# Editing a minibinder against an Enterobacteriaceae cytoplasmic protein

The target was a cytoplasmic protein from Enterobacteriaceae.

Target sequence: MLIRFLFPLLPCLVLLYSQCVEAWEVTCPSFINITASKVALESVVPVPWQVSSRYEPRLWLDGIVLTQDKPEKRGDLKPETKKLKGKEWQVWDTTFNTGKESDKYWISCVYNSGQAWLSQPVPVSSKSCRAPYLKEPPREKAVSMVCE

Starting binder sequence: MEPKKAIDEDGNPLSEEDQKTLNSQLAMLAKKYAQEPDITYKPFKAVKLDNGDFAIYQVATDKDGNESLVVAKFRGEKQQEAIYPAEDIAEEQ

Folding the sequences together gives this model.
Amino acid sequence: MLIRFLFPLLPCLVLLYSQCVEAWEVTCPSFINITASKVALESVVPVPWQVSSRYEPRLWLDGIVLTQDKPEKRGDLKPETKKLKGKEWQVWDTTFNTGKESDKYWISCVYNSGQAWLSQPVPVSSKSCRAPYLKEPPREKAVSMVCE
Amino acid sequence: MEPKKAIDEDGNPLSEEDQKTLNSQLAMLAKKYAQEPDITYKPFKAVKLDNGDFAIYQVATDKDGNESLVVAKFRGEKQQEAIYPAEDIAEEQ
Repeated sequence: MLIRFLFPLLPCLVLLYSQCVEAWEVTCPSFINITASKVALESVVPVPWQVSSRYEPRLWLDGIVLTQDKPEKRGDLKPETKKLKGKEWQVWDTTFNTGKESDKYWISCVYNSGQAWLSQPVPVSSKSCRAPYLKEPPREKAVSMVCE
Repeated sequence: MEPKKAIDEDGNPLSEEDQKTLNSQLAMLAKKYAQEPDITYKPFKAVKLDNGDFAIYQVATDKDGNESLVVAKFRGEKQQEAIYPAEDIAEEQ
């Protein structure tokens, strides 16, 4: 008798749990810190120019993108721009994401013109991702992406 | 414009049915790219993957002559494009 009364509650719990994890959001840090590295020019600097360098450990966020395969291959997935109530969005279809090898999708936060990236996998359950369309790098601001 | 190479993952030529599918996908890309007059896309290879998807490899050249590798993946009529640096073009040709 008691087991029969608990059976109808299991479907409700599954539905509630599914609703709690269907949307996923990632926020890029507005900057990251690196250790200094040496700068080497590929060619001789012409007179009267002089090389001067100052190591700046803070790299500022340039943007957020979706990529496929290993992030270092820089396989940028091309979004579509959509306009909703006067605001522009970058929108990606993520249904090709299998989570495996060259078909694995990554969210990448891009720093210092692409010299450093923070990346994490896109869940294979997501069907799309969106981010605000930014005409200029978001310097000193965090940027978010939502996948559903 | 048709790619010089249209094969499955084993290197075999595409079936007649798969070639018809590929031709439809190439037509869809051409229509889409007509909206980007400053970029020239030249397909050079198409591969039917084991899962049934098609991957169409292209060189994209912008108005300044900069090249990139653009891979368009199709599942039926659904498509997704990935853009890779120019260094990858030679590796895929």

Every structure described here was a computed model, and every binding outcome was a prediction rather than a measurement.

## Step 1: E81T + Y84E

With E81T + Y84E, predicted affinity was far lower than for the starting design, which remained the incumbent. In the binder's fifth strand, Glu81 had formed a salt bridge with target Lys78, while Tyr84 had hydrogen-bonded to target Gln68 and rested against Gly75. The variant could not be placed reliably on the target. Losing the charge pair, the aromatic ring or both may have been responsible.

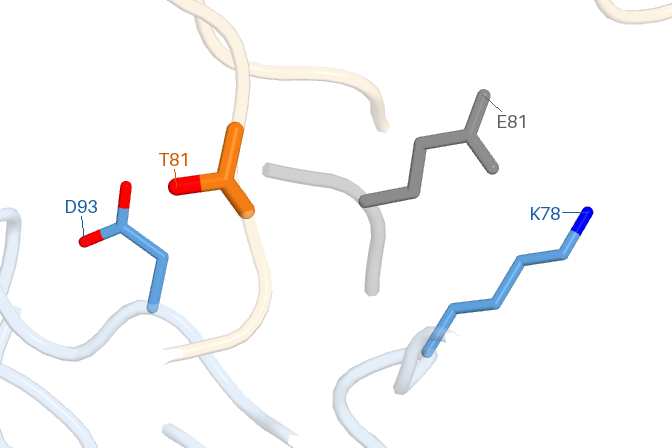
E81T overlaid on the incumbent's pose near target Lys78 and Asp93, with the old side chain gray, the new one orange and target residues blue. Throughout, dashed lines are the polar contacts of just the one model drawn; the discussion ignores those that don't recur across predictions.

## Step 2: R75L + Q79W

The pair R75L + Q79W was predicted to be harmful and was dropped. Binder Arg75, in the fourth strand, had lain against target Phe96 and hydrogen-bonded to the backbone of target Thr95. Leucine kept the ring contact, but its side chain had no donor for the bond. Binder Gln79 had only grazed Phe96, and tryptophan found no consistent partner. Binder Lys73 and Gln80 also lost their packing with Phe96.

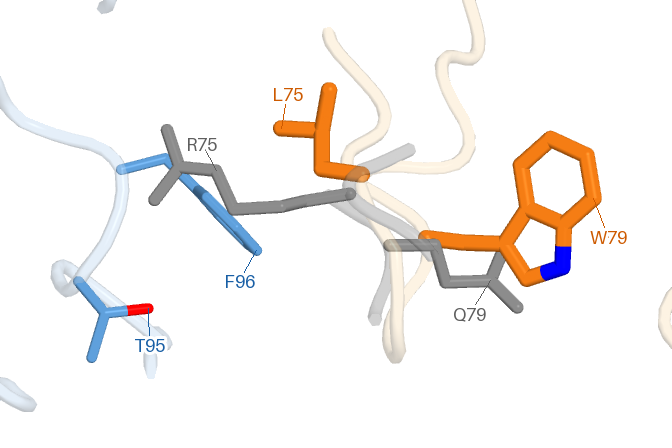
R75L + Q79W beside target Thr95 and Phe96.

## Step 3: R75M + P85Q

Predicted affinity fell sharply with R75M + P85Q, so the incumbent stayed. Methionine removed the hydrogen-bonding group of binder Arg75, and glutamine replaced a loop proline that had leaned on target Arg74. No dependable arrangement of the complex emerged, leaving the lost bond and a more flexible loop as possible explanations.

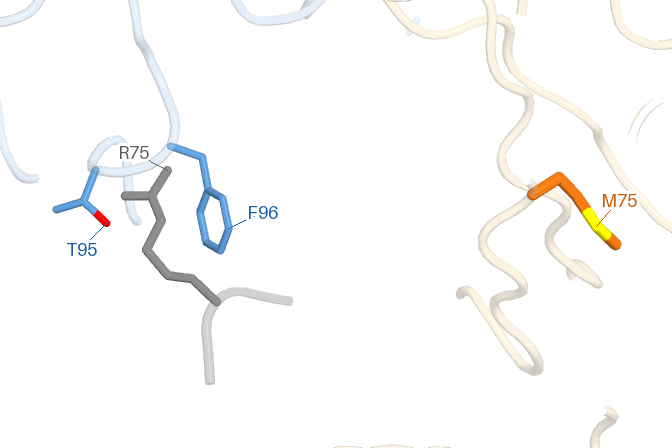
R75M overlaid on the incumbent's pose near target Thr95 and Phe96.

## Step 4: A82H

A82H gave higher predicted affinity and became part of the incumbent. In the fifth strand, binder Ala82 had contacted only target Gln68. Histidine kept that contact, reached target Leu77 and hydrogen-bonded to target Tyr105. A ring able both to pack and to bond apparently outweighed two losses: the salt bridge from binder Lys73 to target Asp103, and the hydrogen bond from binder Lys78 to target Thr95.

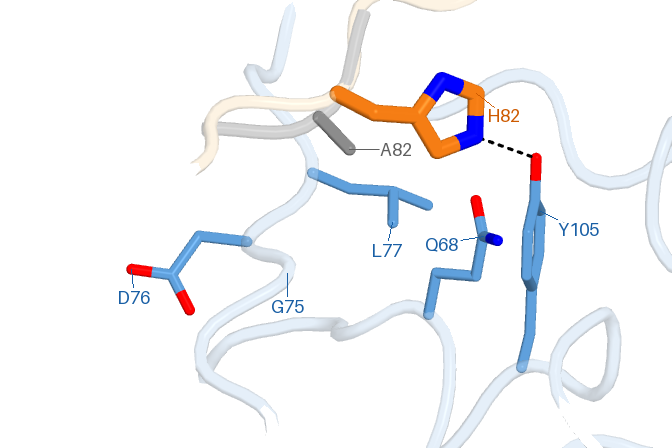
A82H among target Gln68, Gly75, Asp76, Leu77 and Tyr105.

## Step 5: F74M

Added on top of A82H, F74M was predicted to be helpful and was carried forward. At this fourth-strand position, phenylalanine and methionine alike only brushed target Phe96. Nearby, however, binder Arg75 gained a further hydrogen bond to target Thr95, and binder Lys78 settled against Phe96. The benefit may have been indirect, with the flexible methionine letting its neighbors adjust.

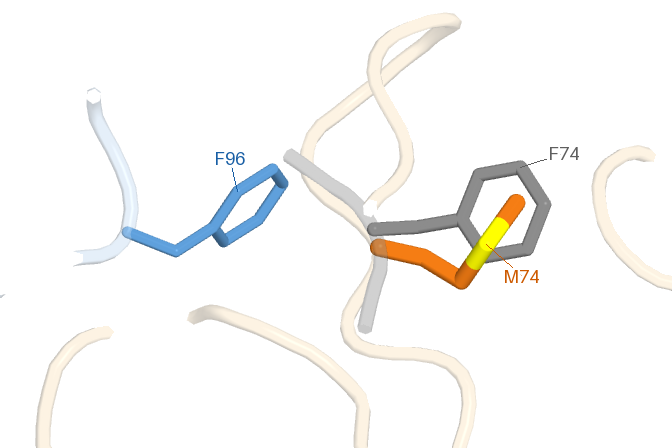
F74M near target Phe96.

## Step 6: Q80S

Q80S lowered predicted affinity greatly and was discarded. From the fifth strand, binder Gln80 had nestled against target Leu77 and Phe96 while hydrogen-bonding to the backbones of target Lys78 and Asp93. Serine still touched Phe96 and bonded to target Tyr105, but gave up the rest. It was probably too short to stand in for an amide that could donate and accept bonds across that gap.

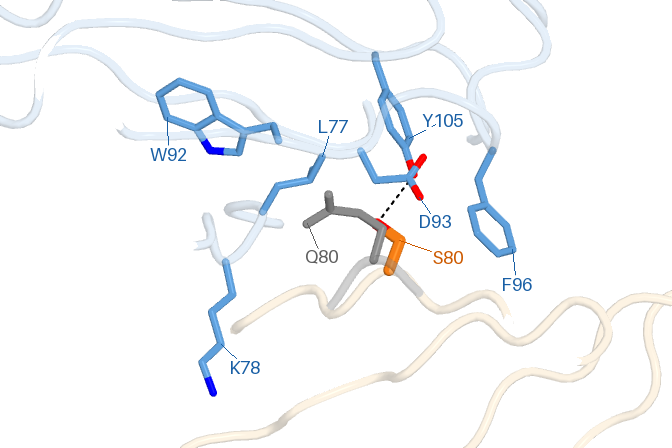
Q80S among target Leu77, Lys78, Trp92, Asp93, Phe96 and Tyr105.

## Step 7: K78Y

The binder edit K78Y was predicted to be harmful, so lysine stayed. That fifth-strand lysine had lain against target Phe96, whereas tyrosine made only glancing contact with Phe96 and target Asp93. Although aromatic rings often pair well, the flexible lysine chain seemed to fit this spot better.

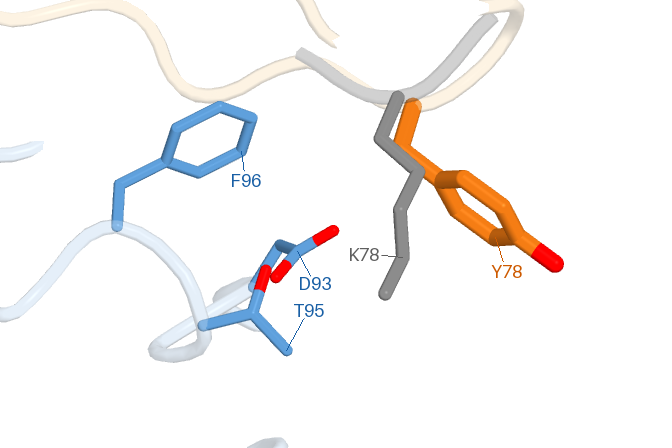
K78Y beside target Asp93, Thr95 and Phe96.

## Step 8: Q80I + I83E

Together, Q80I + I83E gave much lower predicted affinity, and neither was kept. Isoleucine could not reproduce the side-chain hydrogen bonds of binder Gln80. Binder Ile83 had paired its backbone with target Asp76 and packed against target Lys78. A glutamate there might in principle have attracted that lysine, but the modeled complex was too uncertain to show new contacts. The result agreed with step 6 without revealing what I83E did alone.

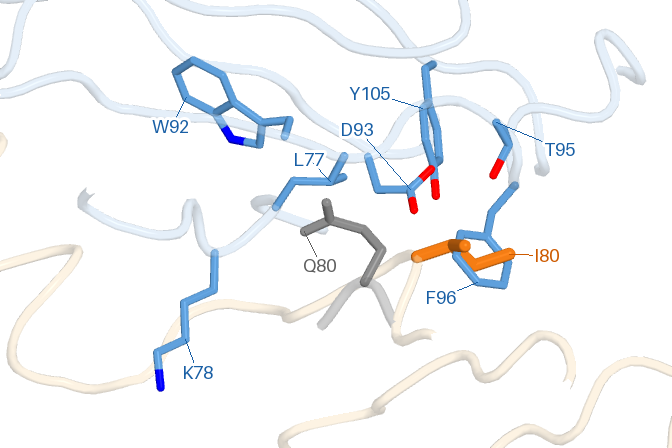
Q80I overlaid on the incumbent's pose, with target residues including Leu77, Lys78, Asp93 and Phe96.

## Step 9: E81L

E81L was predicted to be harmless but no improvement, leaving the incumbent in place. Leucine preserved the backbone hydrogen bond and packing that binder Glu81 had made with target Lys78. It lost the salt bridge to that lysine, but also removed a negative charge close to target Glu80. These effects may have canceled, or the retained contacts may simply have mattered most.

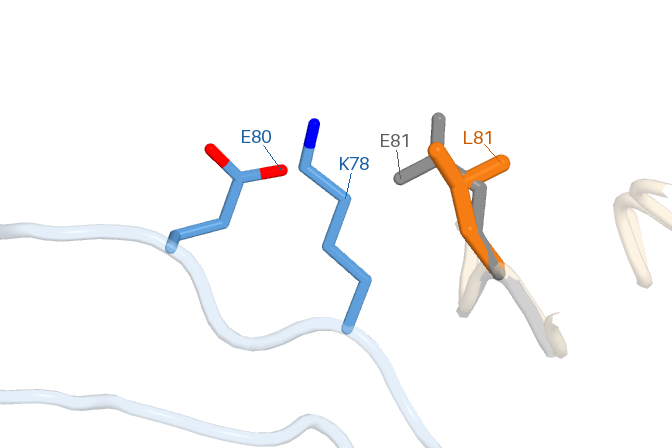
E81L beside target Lys78 and Glu80.

## Step 10: D53F

Predicted affinity was lower with D53F, which was set aside. In the binder's third strand, both aspartate and phenylalanine sat against target Phe96. After the edit, binder Lys73 gained a hydrogen bond to target Gln68, but binder Arg75 lost its bonds to target Thr95. The acidic Asp53 may have helped hold that arginine in position.

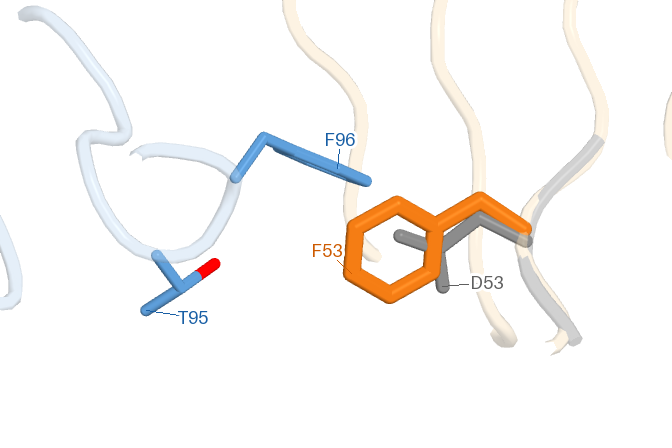
D53F near target Thr95 and Phe96.

## Step 11: K73R + Q79M

The combination K73R + Q79M was predicted to be harmful and was not adopted. In the fourth strand, arginine kept binder Lys73's contact with target Phe96 and added a salt bridge to target Asp103. Binder position 79 stayed at the fringe of the interface. Meanwhile, hydrogen bonds from binder Arg75 to target Thr95 and from binder His82 to target Gln68 disappeared, perhaps costing more than the bridge supplied.

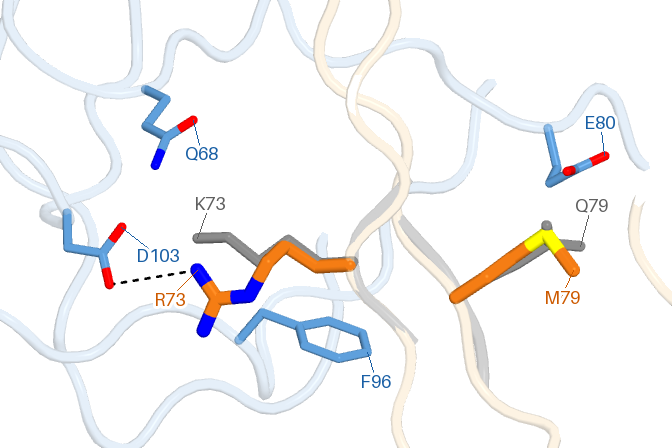
K73R + Q79M with target Gln68, Glu80, Phe96 and Asp103.

## Step 12: R75V + P85D

R75V + P85D brought a large drop in predicted affinity, and the incumbent held. Valine lacked the reach and donors with which binder Arg75 had engaged target Thr95. Aspartate offered a charge complementary to target Arg74, the partner of binder Pro85, yet the variant had no trustworthy placement. As in step 3, the effects of the two positions could not be separated.

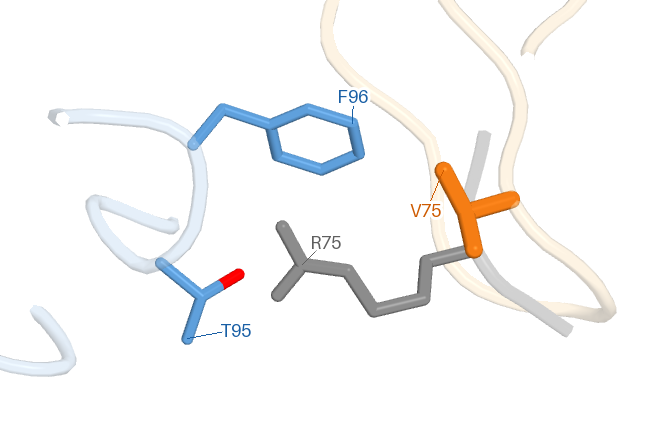
R75V overlaid on the incumbent's pose near target Thr95 and Phe96.

## Step 13: K73E

Reversing a binder charge with K73E lowered predicted affinity, so the edit was rejected. Glutamate still contacted target Phe96, but binder Asp53 lost its packing there, and binder Arg75 and His82 lost hydrogen bonds to target Thr95 and Tyr105, respectively. A new bond from binder Gln79 to target Glu80 evidently did not compensate. An acid near target Asp103 may have unsettled the region, although step 11 suggested that positive charge alone was not enough.

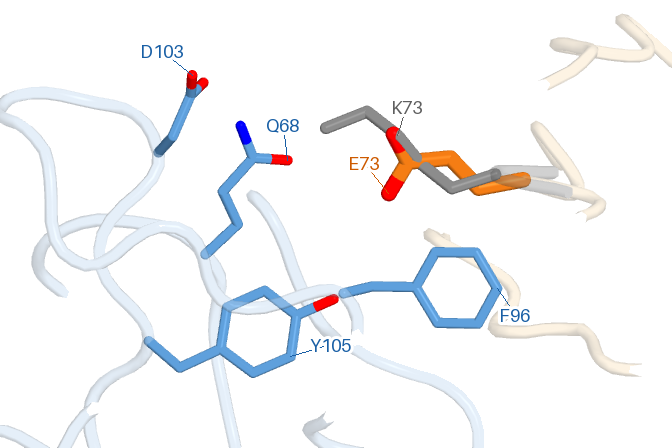
K73E among target Gln68, Phe96, Asp103 and Tyr105.

## Step 14: H82A + D88K

With H82A + D88K, predicted affinity was higher, and this variant, still carrying F74M, became the incumbent. Returning binder position 82 to alanine gave up histidine's packing and its hydrogen bonds to target Gln68 and Tyr105. In the binder's second helix, Asp88 had lacked a stable partner, and lysine only skimmed target Lys73.

These contacts did not explain the gain. Binder Lys32 no longer sat close to the like-charged target Lys78, which may have helped, but neither edit could be credited alone.

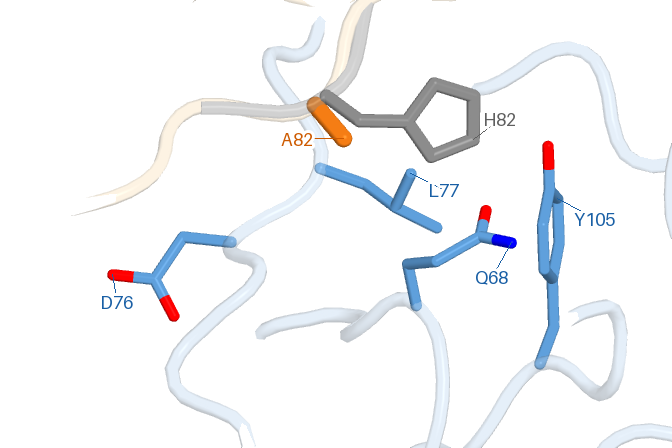
H82A beside target Gln68, Asp76, Leu77 and Tyr105.

## Step 15: Q79M

On its own, Q79M left predicted affinity essentially unchanged and was not retained. Like glutamine, methionine at this fifth-strand position made only faint contact with target Asp93 and Phe96. This pointed to K73R as the likelier cause of the decline in step 11, though the incumbent had changed in between.

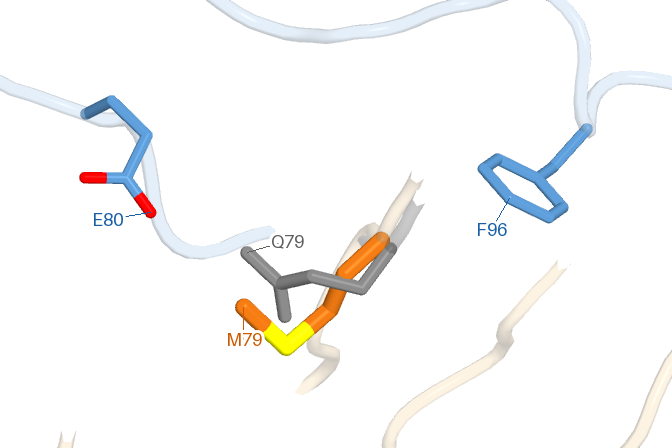
Q79M near target Glu80 and Phe96.

## Step 16: E87R

E87R was predicted to be very harmful and was dropped. Binder Glu87, in the second helix, had formed a salt bridge with target Arg74, while arginine made no lasting contact. The binder also shifted, separating its Lys32, Tyr41 and Asp53 from their interactions with target Glu80, Lys78 and Phe96, respectively. Turning an attraction into a repulsion plausibly disturbed the wider interface.

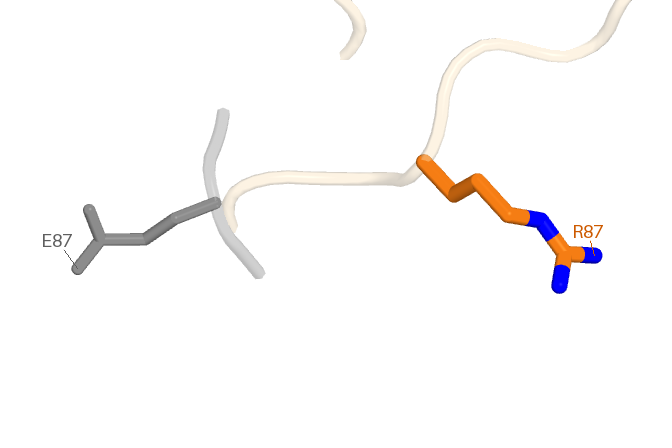
E87R, with the earlier binder overlaid on the new pose.

## Step 17: A82M

A82M gave lower predicted affinity, so alanine remained. Methionine pressed against target Gln68 and Leu77, which binder Ala82 had hardly reached, but binder Lys78 lost its salt bridge to target Asp93. Histidine had made similar packing contacts in step 4 along with a hydrogen bond, suggesting that bulk alone was not useful here.

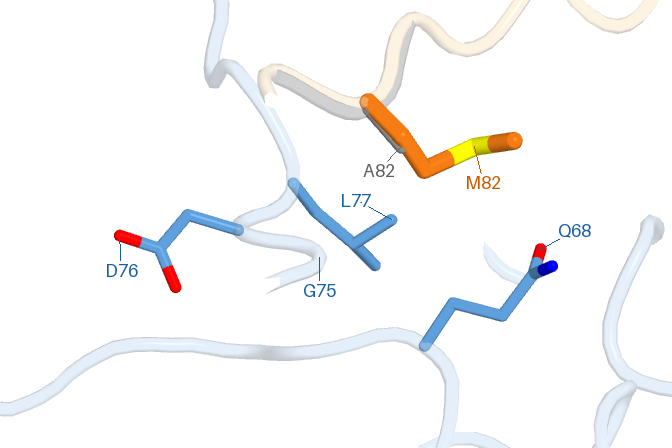
A82M among target Gln68, Gly75, Asp76 and Leu77.

## The final design

The best design was the incumbent from step 14. It differed from the start by F74M + D88K, since A82H had been reversed, and its predicted affinity was far higher, with a confidently modeled interface.

Final binder sequence: MEPKKAIDEDGNPLSEEDQKTLNSQLAMLAKKYAQEPDITYKPFKAVKLDNGDFAIYQVATDKDGNESLVVAKMRGEKQQEAIYPAEKIAEEQ

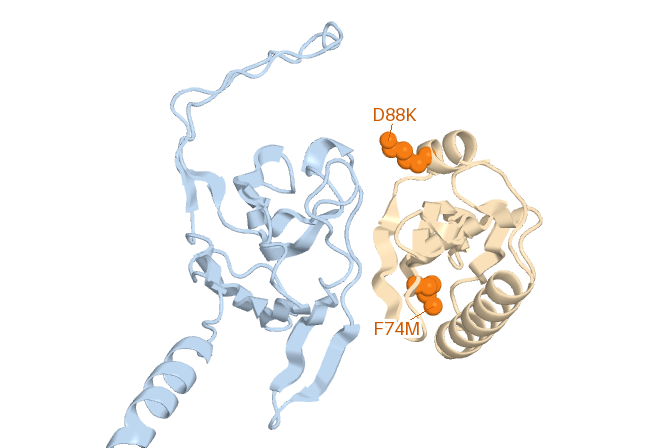
The final complex, with the target pale blue, the binder pale orange and the side chains changed by F74M + D88K as orange spheres.

## What this target wanted from a binder

The predictions favored a binder whose fifth strand paired with the target backbone, joining binder positions 81 and 83 to target Lys78 and Asp76. The clearest side-chain preferences were a long amide at binder Gln80, reaching the target backbone, and an acid at binder Glu87, facing target Arg74.

Around target Phe96, the favored binder residues were Asp53, Lys73, Arg75 and Lys78. All packed against the ring, and the three long, basic side chains also reached target Asp103, Thr95 and Asp93, respectively. The rings of binder Tyr84 and Pro85 lay against target Arg74, although these residues, like Arg75, were only edited alongside another position. Binder Lys32 paired with target Glu80, and binder Glu36 and Tyr41 engaged target Lys78, but none of the three was varied.

At the binder's margins, the predictions preferred Met74, as well as Lys88 combined with Ala82, and they tolerated Met79 and Leu81. They disfavored shortening Gln80, reversing the charge at binder position 73 or 87, and introducing Phe53, Tyr78 or Met82.